# Fitting a minibinder to the helices of a PIBF1-like protein

How do you grip a helical surface where greasy side chains sit right beside charged ones? A binder has to cover leucines and valines without burying the arginines and glutamates next door. That is the problem posed by this progesterone-induced-blocking factor 1-like (PIBF1-like) protein from Sinocyclocheilus, whose sequence here may be a single domain.

Target: KQQVLRKQEMDTIMLRQKQLEETNRQLCDRAGDLRRSLRDLELSEEKYAELKELPEDKLTIPEYVAIRFYEVVTPLRALVTELQVKKSNLNEDLDSHRNQIRSLME

The starting minibinder has 89 residues and meets the target with two helices.

Starting design: MFSKLTKLILILLALKIEEYELIEKFLKIALKLIEVYNKILKGNTPEDIKEFDQIYKEARKVYKQIKEVREELDEVKREEEEERYRRRR

Co-folded model of the target and the binder:
């Protein structure tokens, strides 16, 4: 956790930051695609709660996969919402940390 | 050479980058899951169910990694704030 970062390691982190900034547009596009894809596919919260109470051997195959699909897409939707809200803020946060590091190293 | 505060900020930067790389990975895995789910809705086969289960497990693993990185970010952020307070004297 408190790994001492050498100059080479810091240069690598800055390269990773630049690469992430370049893919930011792609990430936002894929997030939008995922939000559109999710709209029609998942169980309601009420139906999920109902099916989750059943033993697995009482579920049909569509119900079994729908439960697991719901369990992935629920956190996915939260992450997509975060990305849409924070899209322009990611680069600002990374730049702020980078500038703080430069100032402290002087 | 690096002060404690500088090291903490470097760790925060590295963790933030890791968090977003994991989020991108999770999004890619979720797209695969959606594709297989749609295939299963049209006619489930044992092969498609097996593929779905594998992708589901990987998605849950990556989501757990995101939560772990977020917990580490919170911990390091608290250490940074404590160090800034000490330095104000």
């Amino acid at each position: 956790k408190q790994q001492v970062l050498r100059k080479q390691e810091m240069d690598t982190i800055m390269l990773r930051q630049k690469q992430l900034e370049e893919t930011n547009r792609q990430l936002c596009d894929r997030a939008g695609d995922l939000r559109r894809s999710l709209r029609d596919l998942e169980l309601s919260e009420e139906k999920y709660a109902e099916l989750k109470e059943l033993p697995e051997d009482k579920l049909t195959i569509p119900e079994y996969v729908a439960i697991r699909f719901y369990e992935v897409v629920t956190p996915l939707r939260a992450l997509v919402t975060e990305l849409q809200v924070k899209k322009s803020n990611l680069n600002e946060d990374l730049d702020s940390h980078r500038n703080q590091i430069r100032s402290l190293m002087e | 050479m690096f002060s404690k505060l500088t090291k903490l900020i470097l760790i925060l930067l590295a963790l933030k980058i890791e968090e977003y790389e994991l989020i991108e990975k999770f999004l890619k895995i979720a797209l695969k899951l959606i594709e297989v789910y749609n295939k299963i809705l049209k006619g489930n086969t044992p092969e498609d169910i097996k593929e779905f289960d594998q992708i589901y497990k990987e998605a849950r693993k990556v989501y757990k990694q995101i939560k772990e990185v977020r917990e580490e970010l919170d911990e390091v952020k608290r250490e940074e704030e404590e160090e800034r307070y000490r330095r104000r004297r």

All structures and binding outcomes here come from computation, and none has been measured. A script chooses the edits, which always apply to the binder. Each variant is compared with the reference, the best design so far, which is initially the starting design.

## The first helix and its neighbours

Is a variant with I9->L, A14->S and R60->K predicted to out-bind the reference? In helix 1, I9 rests against target H97, Q100 and I101, while A14 has no steady partner. R60, in helix 2, forms a salt bridge with target E71.

Result: No, it is predicted to tie. L9 keeps only target I101, S14 grazes target R16, and K60 lets go of E71. The salt bridge appears dispensable in this combination.

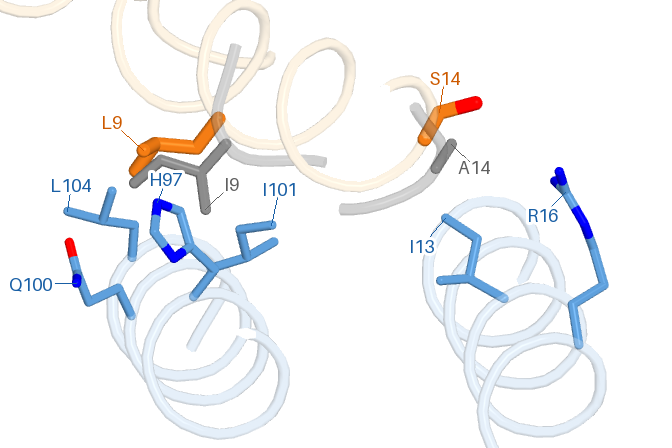
I9->L and A14->S near target R16, H97 and I101, with old side chains gray, new ones orange and target residues blue. These views use one predicted model apiece and draw its polar contacts as dashes; some don't hold up in repeat predictions, and the text doesn't count them.

Is A30->L a gain, a loss or neutral? This small helix 1 residue sits against target L76.

Result: A predicted loss. L30 reaches target L34 and V72 as well as L76, so more contact does not guarantee a better design. The larger side chain probably crowds a spot where the helices approach closely.

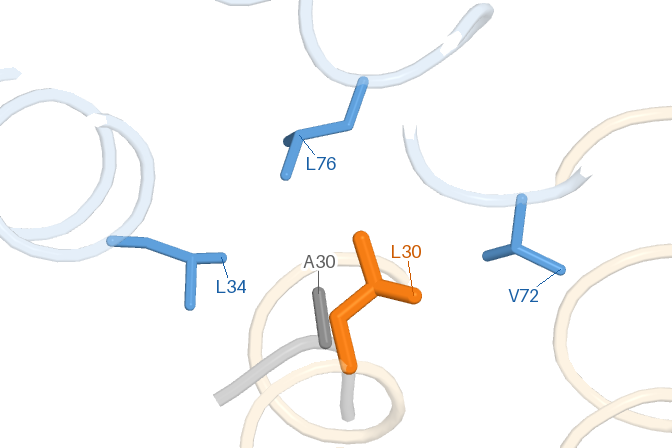
A30->L with target L34, V72 and L76.

Is the design predicted to bind worse after E21->V, I34->L and E75->D? In helix 1, E21 pairs with target R16 and I34 touches target F69. E75, in helix 2, has no lasting contact.

Result: No, modelled binding is about the same. V21 gives up the salt bridge, D75 stays unengaged, and L34 adds target S37 and L41. Gains and losses may cancel, or each may matter little.

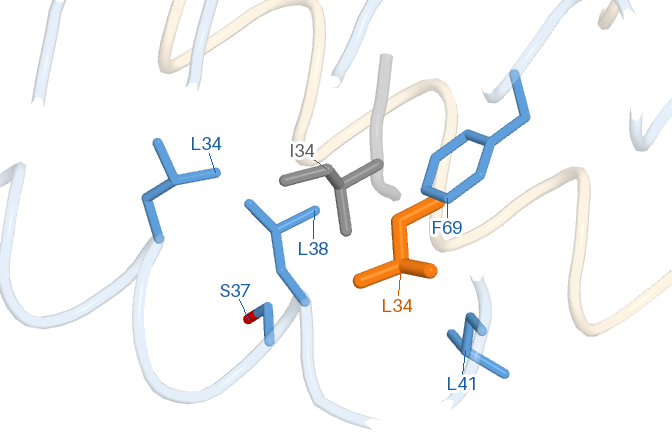
I34->L with target S37, L41 and F69.

Where does the prediction place L13->A: stronger binder, weaker binder or no change? L13, in helix 1, lies against target I13 and H97.

Result: No predicted change. The alanine only brushes target I13, which suggests that the leucine's bulk contributes little here.

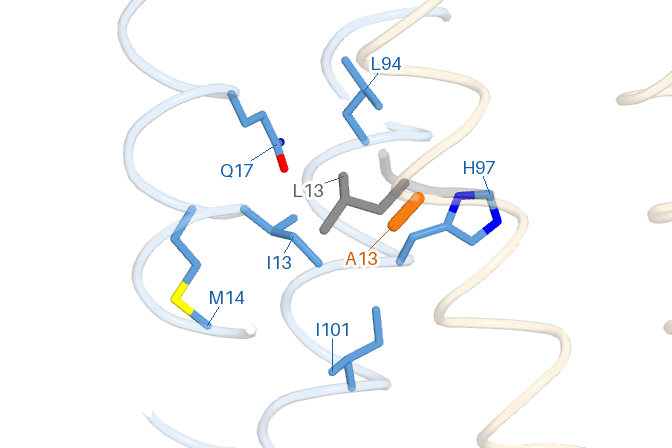
L13->A with target I13, Q17 and H97.

Can K7->W, I34->W and Y56->Q together beat the reference? K7, early in helix 1, has no steady partner, and I34 touches target F69. Y56, in helix 2, lies on target R68 and V72 and hydrogen-bonds to E71.

Result: No, the prediction is a tie. W7 meets target R6, and W34 spreads over target L34, S37, L38, L41 and F69. Q56 keeps the tyrosine's partners and adds hydrogen bonds to R68. Position 34 seems to have room for a large ring, though the variant gains nothing overall.

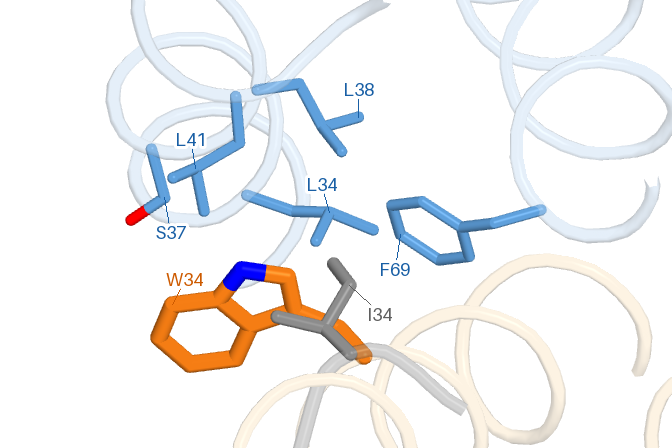
I34->W with target L34, L38, L41 and F69.

## The F69 patch and the outer contacts

Do L5->F, E18->D and L33->K add up to a gain, a loss or neither? All are in helix 1, where L5 touches target L104, E18 has no regular partner, and L33 nestles against target F69 and V72.

Result: A large predicted loss. The complex has no reliable arrangement, so there are no new contacts to read. Putting a charged lysine against a nonpolar patch is a plausible cause, but the other edits cannot be excluded.

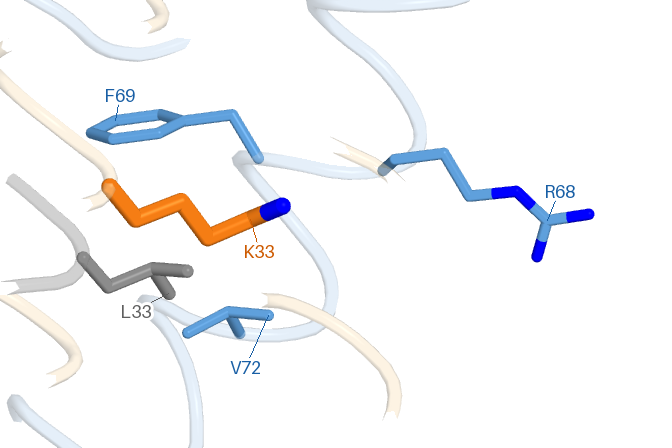
L33->K with target R68, F69 and V72.

Is the design modelled as a worse binder with I9->T? The isoleucine contacts target H97, Q100 and I101.

Result: No, it is expected to bind about as well. T9 retains target I101, while binder L12 picks up target H97 and binder L13 picks up I101. These neighbours may compensate for the smaller, more polar side chain.

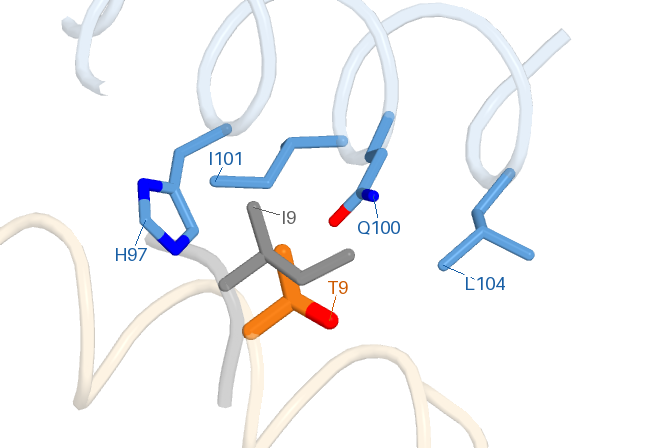
I9->T with target H97, Q100 and I101.

Is D53->V expected to make a stronger binder, a weaker one or no change? D53, in helix 2, hydrogen-bonds to target Y64 and forms a salt bridge with target R68.

Result: No change in computed binding. Valine can make neither bond and only skims Y64. Polar pairs at an edge compete with water, which may explain why these are so easily spared.

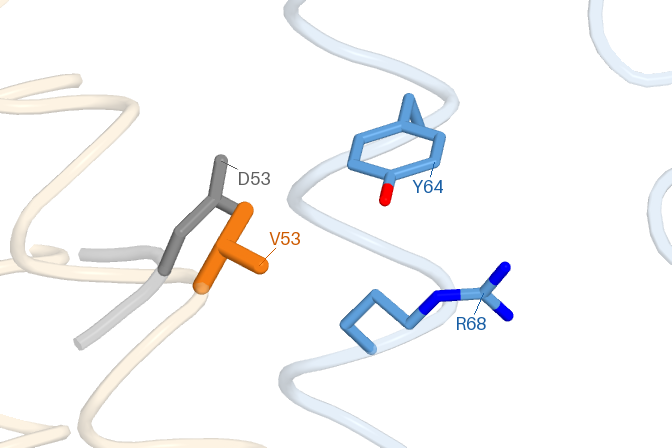
D53->V with target Y64 and R68.

Can the K7->M variant out-bind the reference in the prediction? The lysine makes no steady contact with the target.

Result: No, the two are predicted to tie. Methionine finds no partner either, so removing this charge appears to leave the interface much as it was.

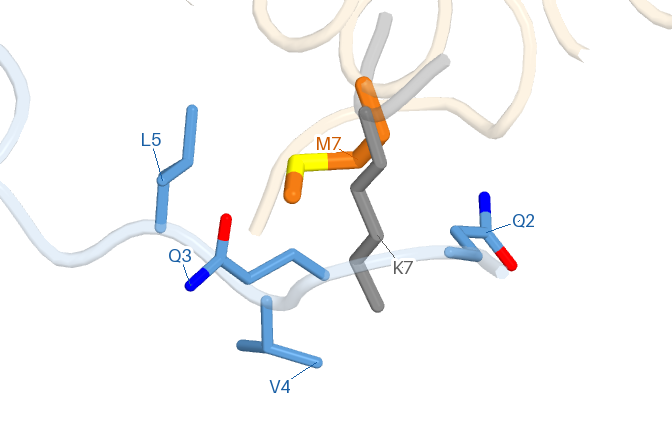
K7->M with target Q2, Q3, V4 and L5.

Should Y37->F be labelled gain, loss or neutral? Y37, late in helix 1, sits among target L41, V65, A66 and F69 and hydrogen-bonds to the L41 backbone.

Result: Neutral, as modelled. F37 loses the hydrogen bond and A66 but holds the other contacts. The ring's nonpolar surface seems sufficient without the hydroxyl.

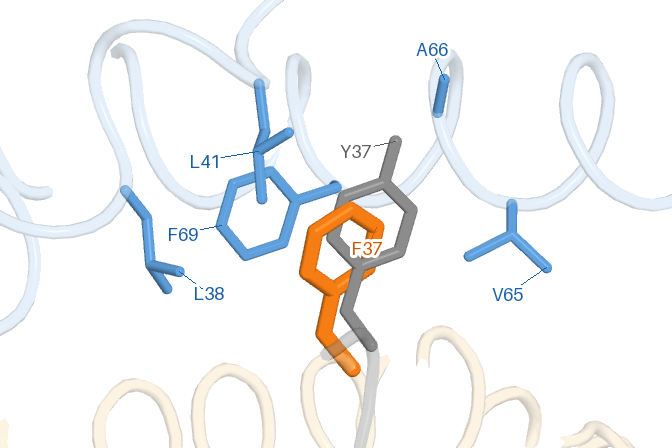
Y37->F with target L41, V65, A66 and F69.

## The binder's tip and the charged edges

Is the design expected to bind worse with M1->S, A14->D and R70->K? Neither M1, at the binder's tip, nor A14 has a steady contact. R70, in helix 2, pairs with target E82.

Result: No, it is predicted to bind better, and it becomes the reference. S1 grazes target L5, D14 forms a salt bridge with target R16, and K70 keeps E82 while leaning on target L79. Binder T6, L10 and L13 also gain contacts with target E9, T12 and R16, respectively. Placing an acid beside R16 makes chemical sense, but no variant separates it from the other edits.

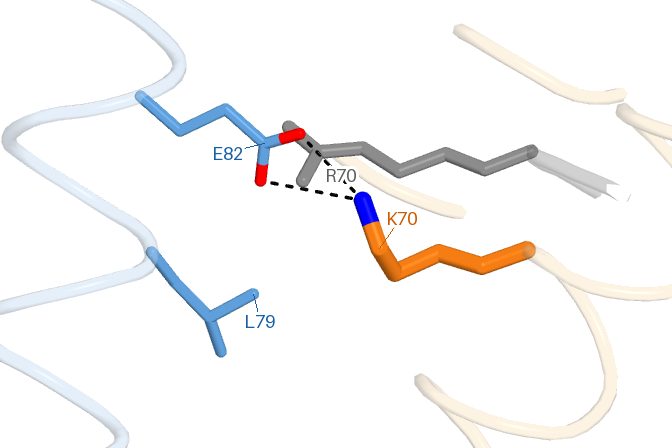
R70->K with target L79 and E82.

Which describes computed binding after F2->Q, E24->K and I40->D: stronger, weaker or unchanged? In the current reference, F2 lies in the opening loop against target L5, Q8 and E9. In helix 1, E24 touches target L27 and pairs with target R30, while I40 touches target V65.

Result: Unchanged, by prediction. Q2 instead hydrogen-bonds to target R6 and touches L104. K24 loses the salt bridge, and D40 leaves V65. Such tolerance suggests that these positions are peripheral.

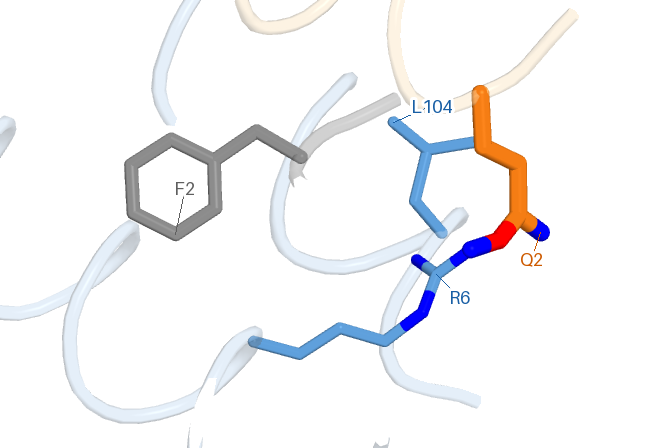
F2->Q with target R6 and L104, with the old binder overlaid on the new pose.

Can S1->M, I9->N and R60->H improve on the reference? S1 brushes target L5, I9 now rests on target H97, and R60 hydrogen-bonds to the backbone of target E71.

Result: No, predicted binding falls far short. M1 and H60 have no steady partners, though N9 still touches H97. Binder T6, L10 and L13 lose their recently gained contacts. Asparagine is a poor helix former and may unsettle this stretch in a way threonine does not, but the responsible edit remains unknown.

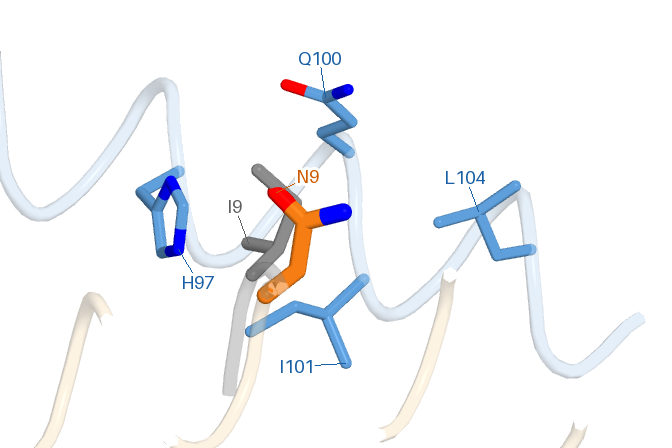
I9->N with target H97, Q100 and I101, with the old binder overlaid on the new pose.

## Facing the target from R16 to L34

Is I17->L a gain, a loss or neutral? I17, in helix 1, contacts target R16 and L20.

Result: Neutral in the prediction. L17 keeps target L20 and trades R16 for Q19, while binder Y20 reaches target L90. Either shape seems to cover the target's leucine adequately.

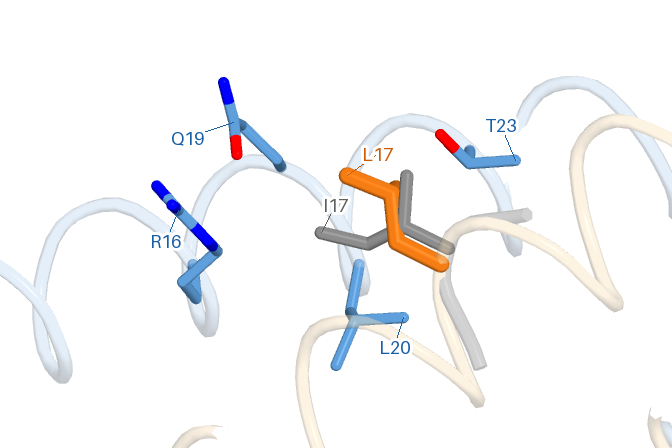
I17->L with target R16, Q19 and L20.

Is modelled binding worse after L13->R, L31->Y and D53->I? L13 now touches target I13 and R16. L31, in helix 1, rests on target L34, and D53 hydrogen-bonds to target Y64.

Result: Yes, it is predicted to be worse. R13 lies against target R16, Y31 adds hydrogen bonds to the backbone of target R30 and L34, and I53 touches Y64 without the bond. Repulsion between the arginines could explain why this variant suffers when L13->A does not, although the bulkier Y31 is also a suspect.

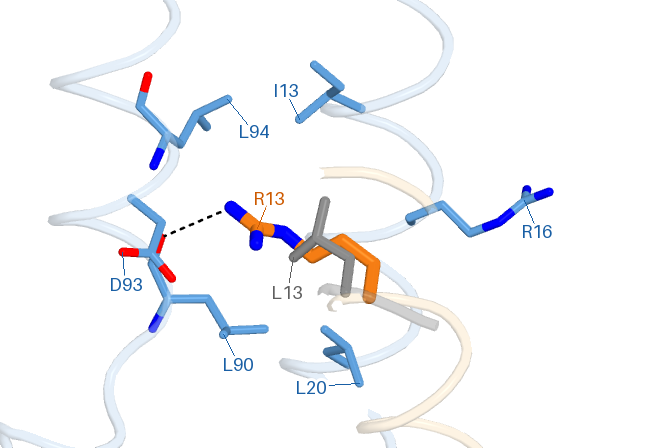
L13->R with target I13, R16 and L20.

Is L27->I predicted to give a stronger binder, a weaker one or no change? Binder L27, midway along helix 1, sits against target R30 and L76.

Result: A stronger predicted binder, and the new reference. I27 keeps both partners and adds target A31 and L34, even as binder E24 loses its salt bridge to R30. Isoleucine is the same size as leucine but branches nearer the backbone, so a better match of shape is the likely reason.

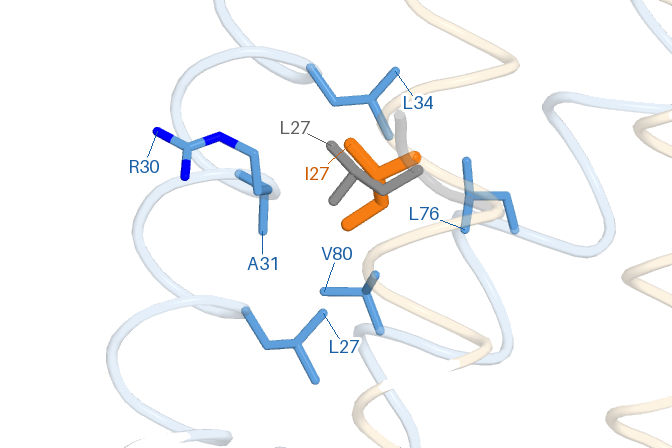
L27->I with target R30, A31, L34 and L76.

Is a variant with L10->M, E24->A and L31->W expected to out-bind the reference? Along helix 1, L10 touches target T12, I13 and R16, E24 touches target Q26 and R30, and L31 touches target D33 and L34.

Result: No, it falls short in the prediction. M10 keeps T12 and reaches target E9 but loses I13 and R16. A24 makes only glancing contact, and W31 extends to target S37. Binder F2 also moves over to target H97, Q100 and I101. Both variants with a ring at position 31 fare worse, which hints at a poor fit, though each carries other edits.

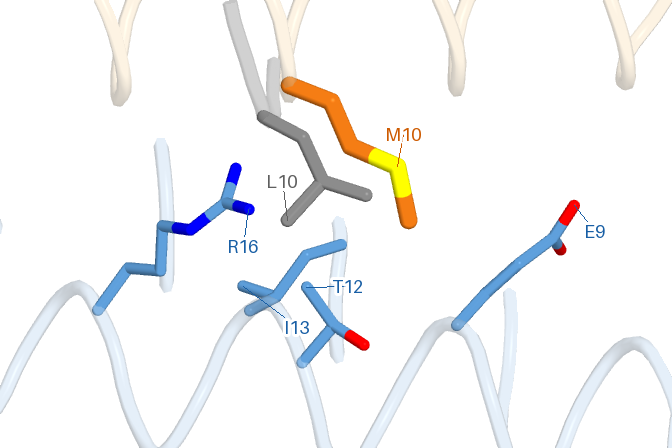
L10->M with target E9, T12, I13 and R16.

## What this target wants

The best design carries M1->S, A14->D, L27->I and R70->K. It is predicted to bind far better than the starting design, with a confidently modelled interface.

Final design: SFSKLTKLILILLDLKIEEYELIEKFIKIALKLIEVYNKILKGNTPEDIKEFDQIYKEARKVYKQIKEVKEELDEVKREEEEERYRRRR

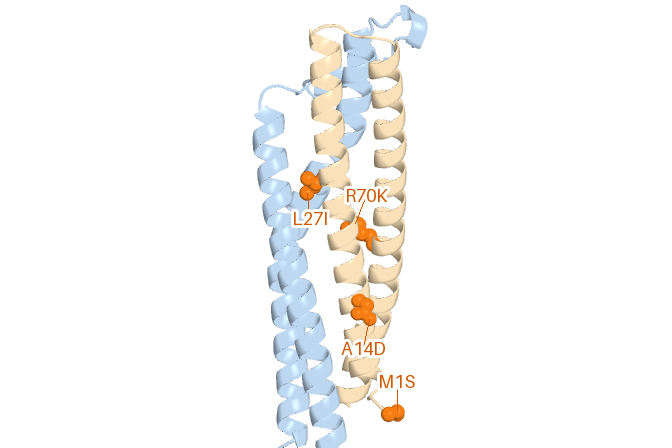
The final complex, with the target pale blue, the binder pale orange and side chains that differ from the start shown as orange spheres.

The predictions favor a closely fitted nonpolar core along helix 1. The clearest preferences, each tested alone, are isoleucine over leucine at binder position 27 and alanine over leucine at 30, both near target L76. They also support keeping L33 against target F69 and V72, an aromatic ring at 37, and nonpolar side chains at 17 and 34. Binder Y20, I23, F26, F52 and Y63 fill out the modelled core but are untested.

At the edges, the favored combination is S1 with D14 beside target R16 and K70 beside target E82. Other polar contacts, including those of binder D53 and the Y37 hydroxyl, look optional.

Bulk at binder position 30 is the clearest thing to avoid. With less certainty, since they come with other edits, the predictions also discourage lysine at 33, arginine at 13, asparagine at 9 and large rings at 31.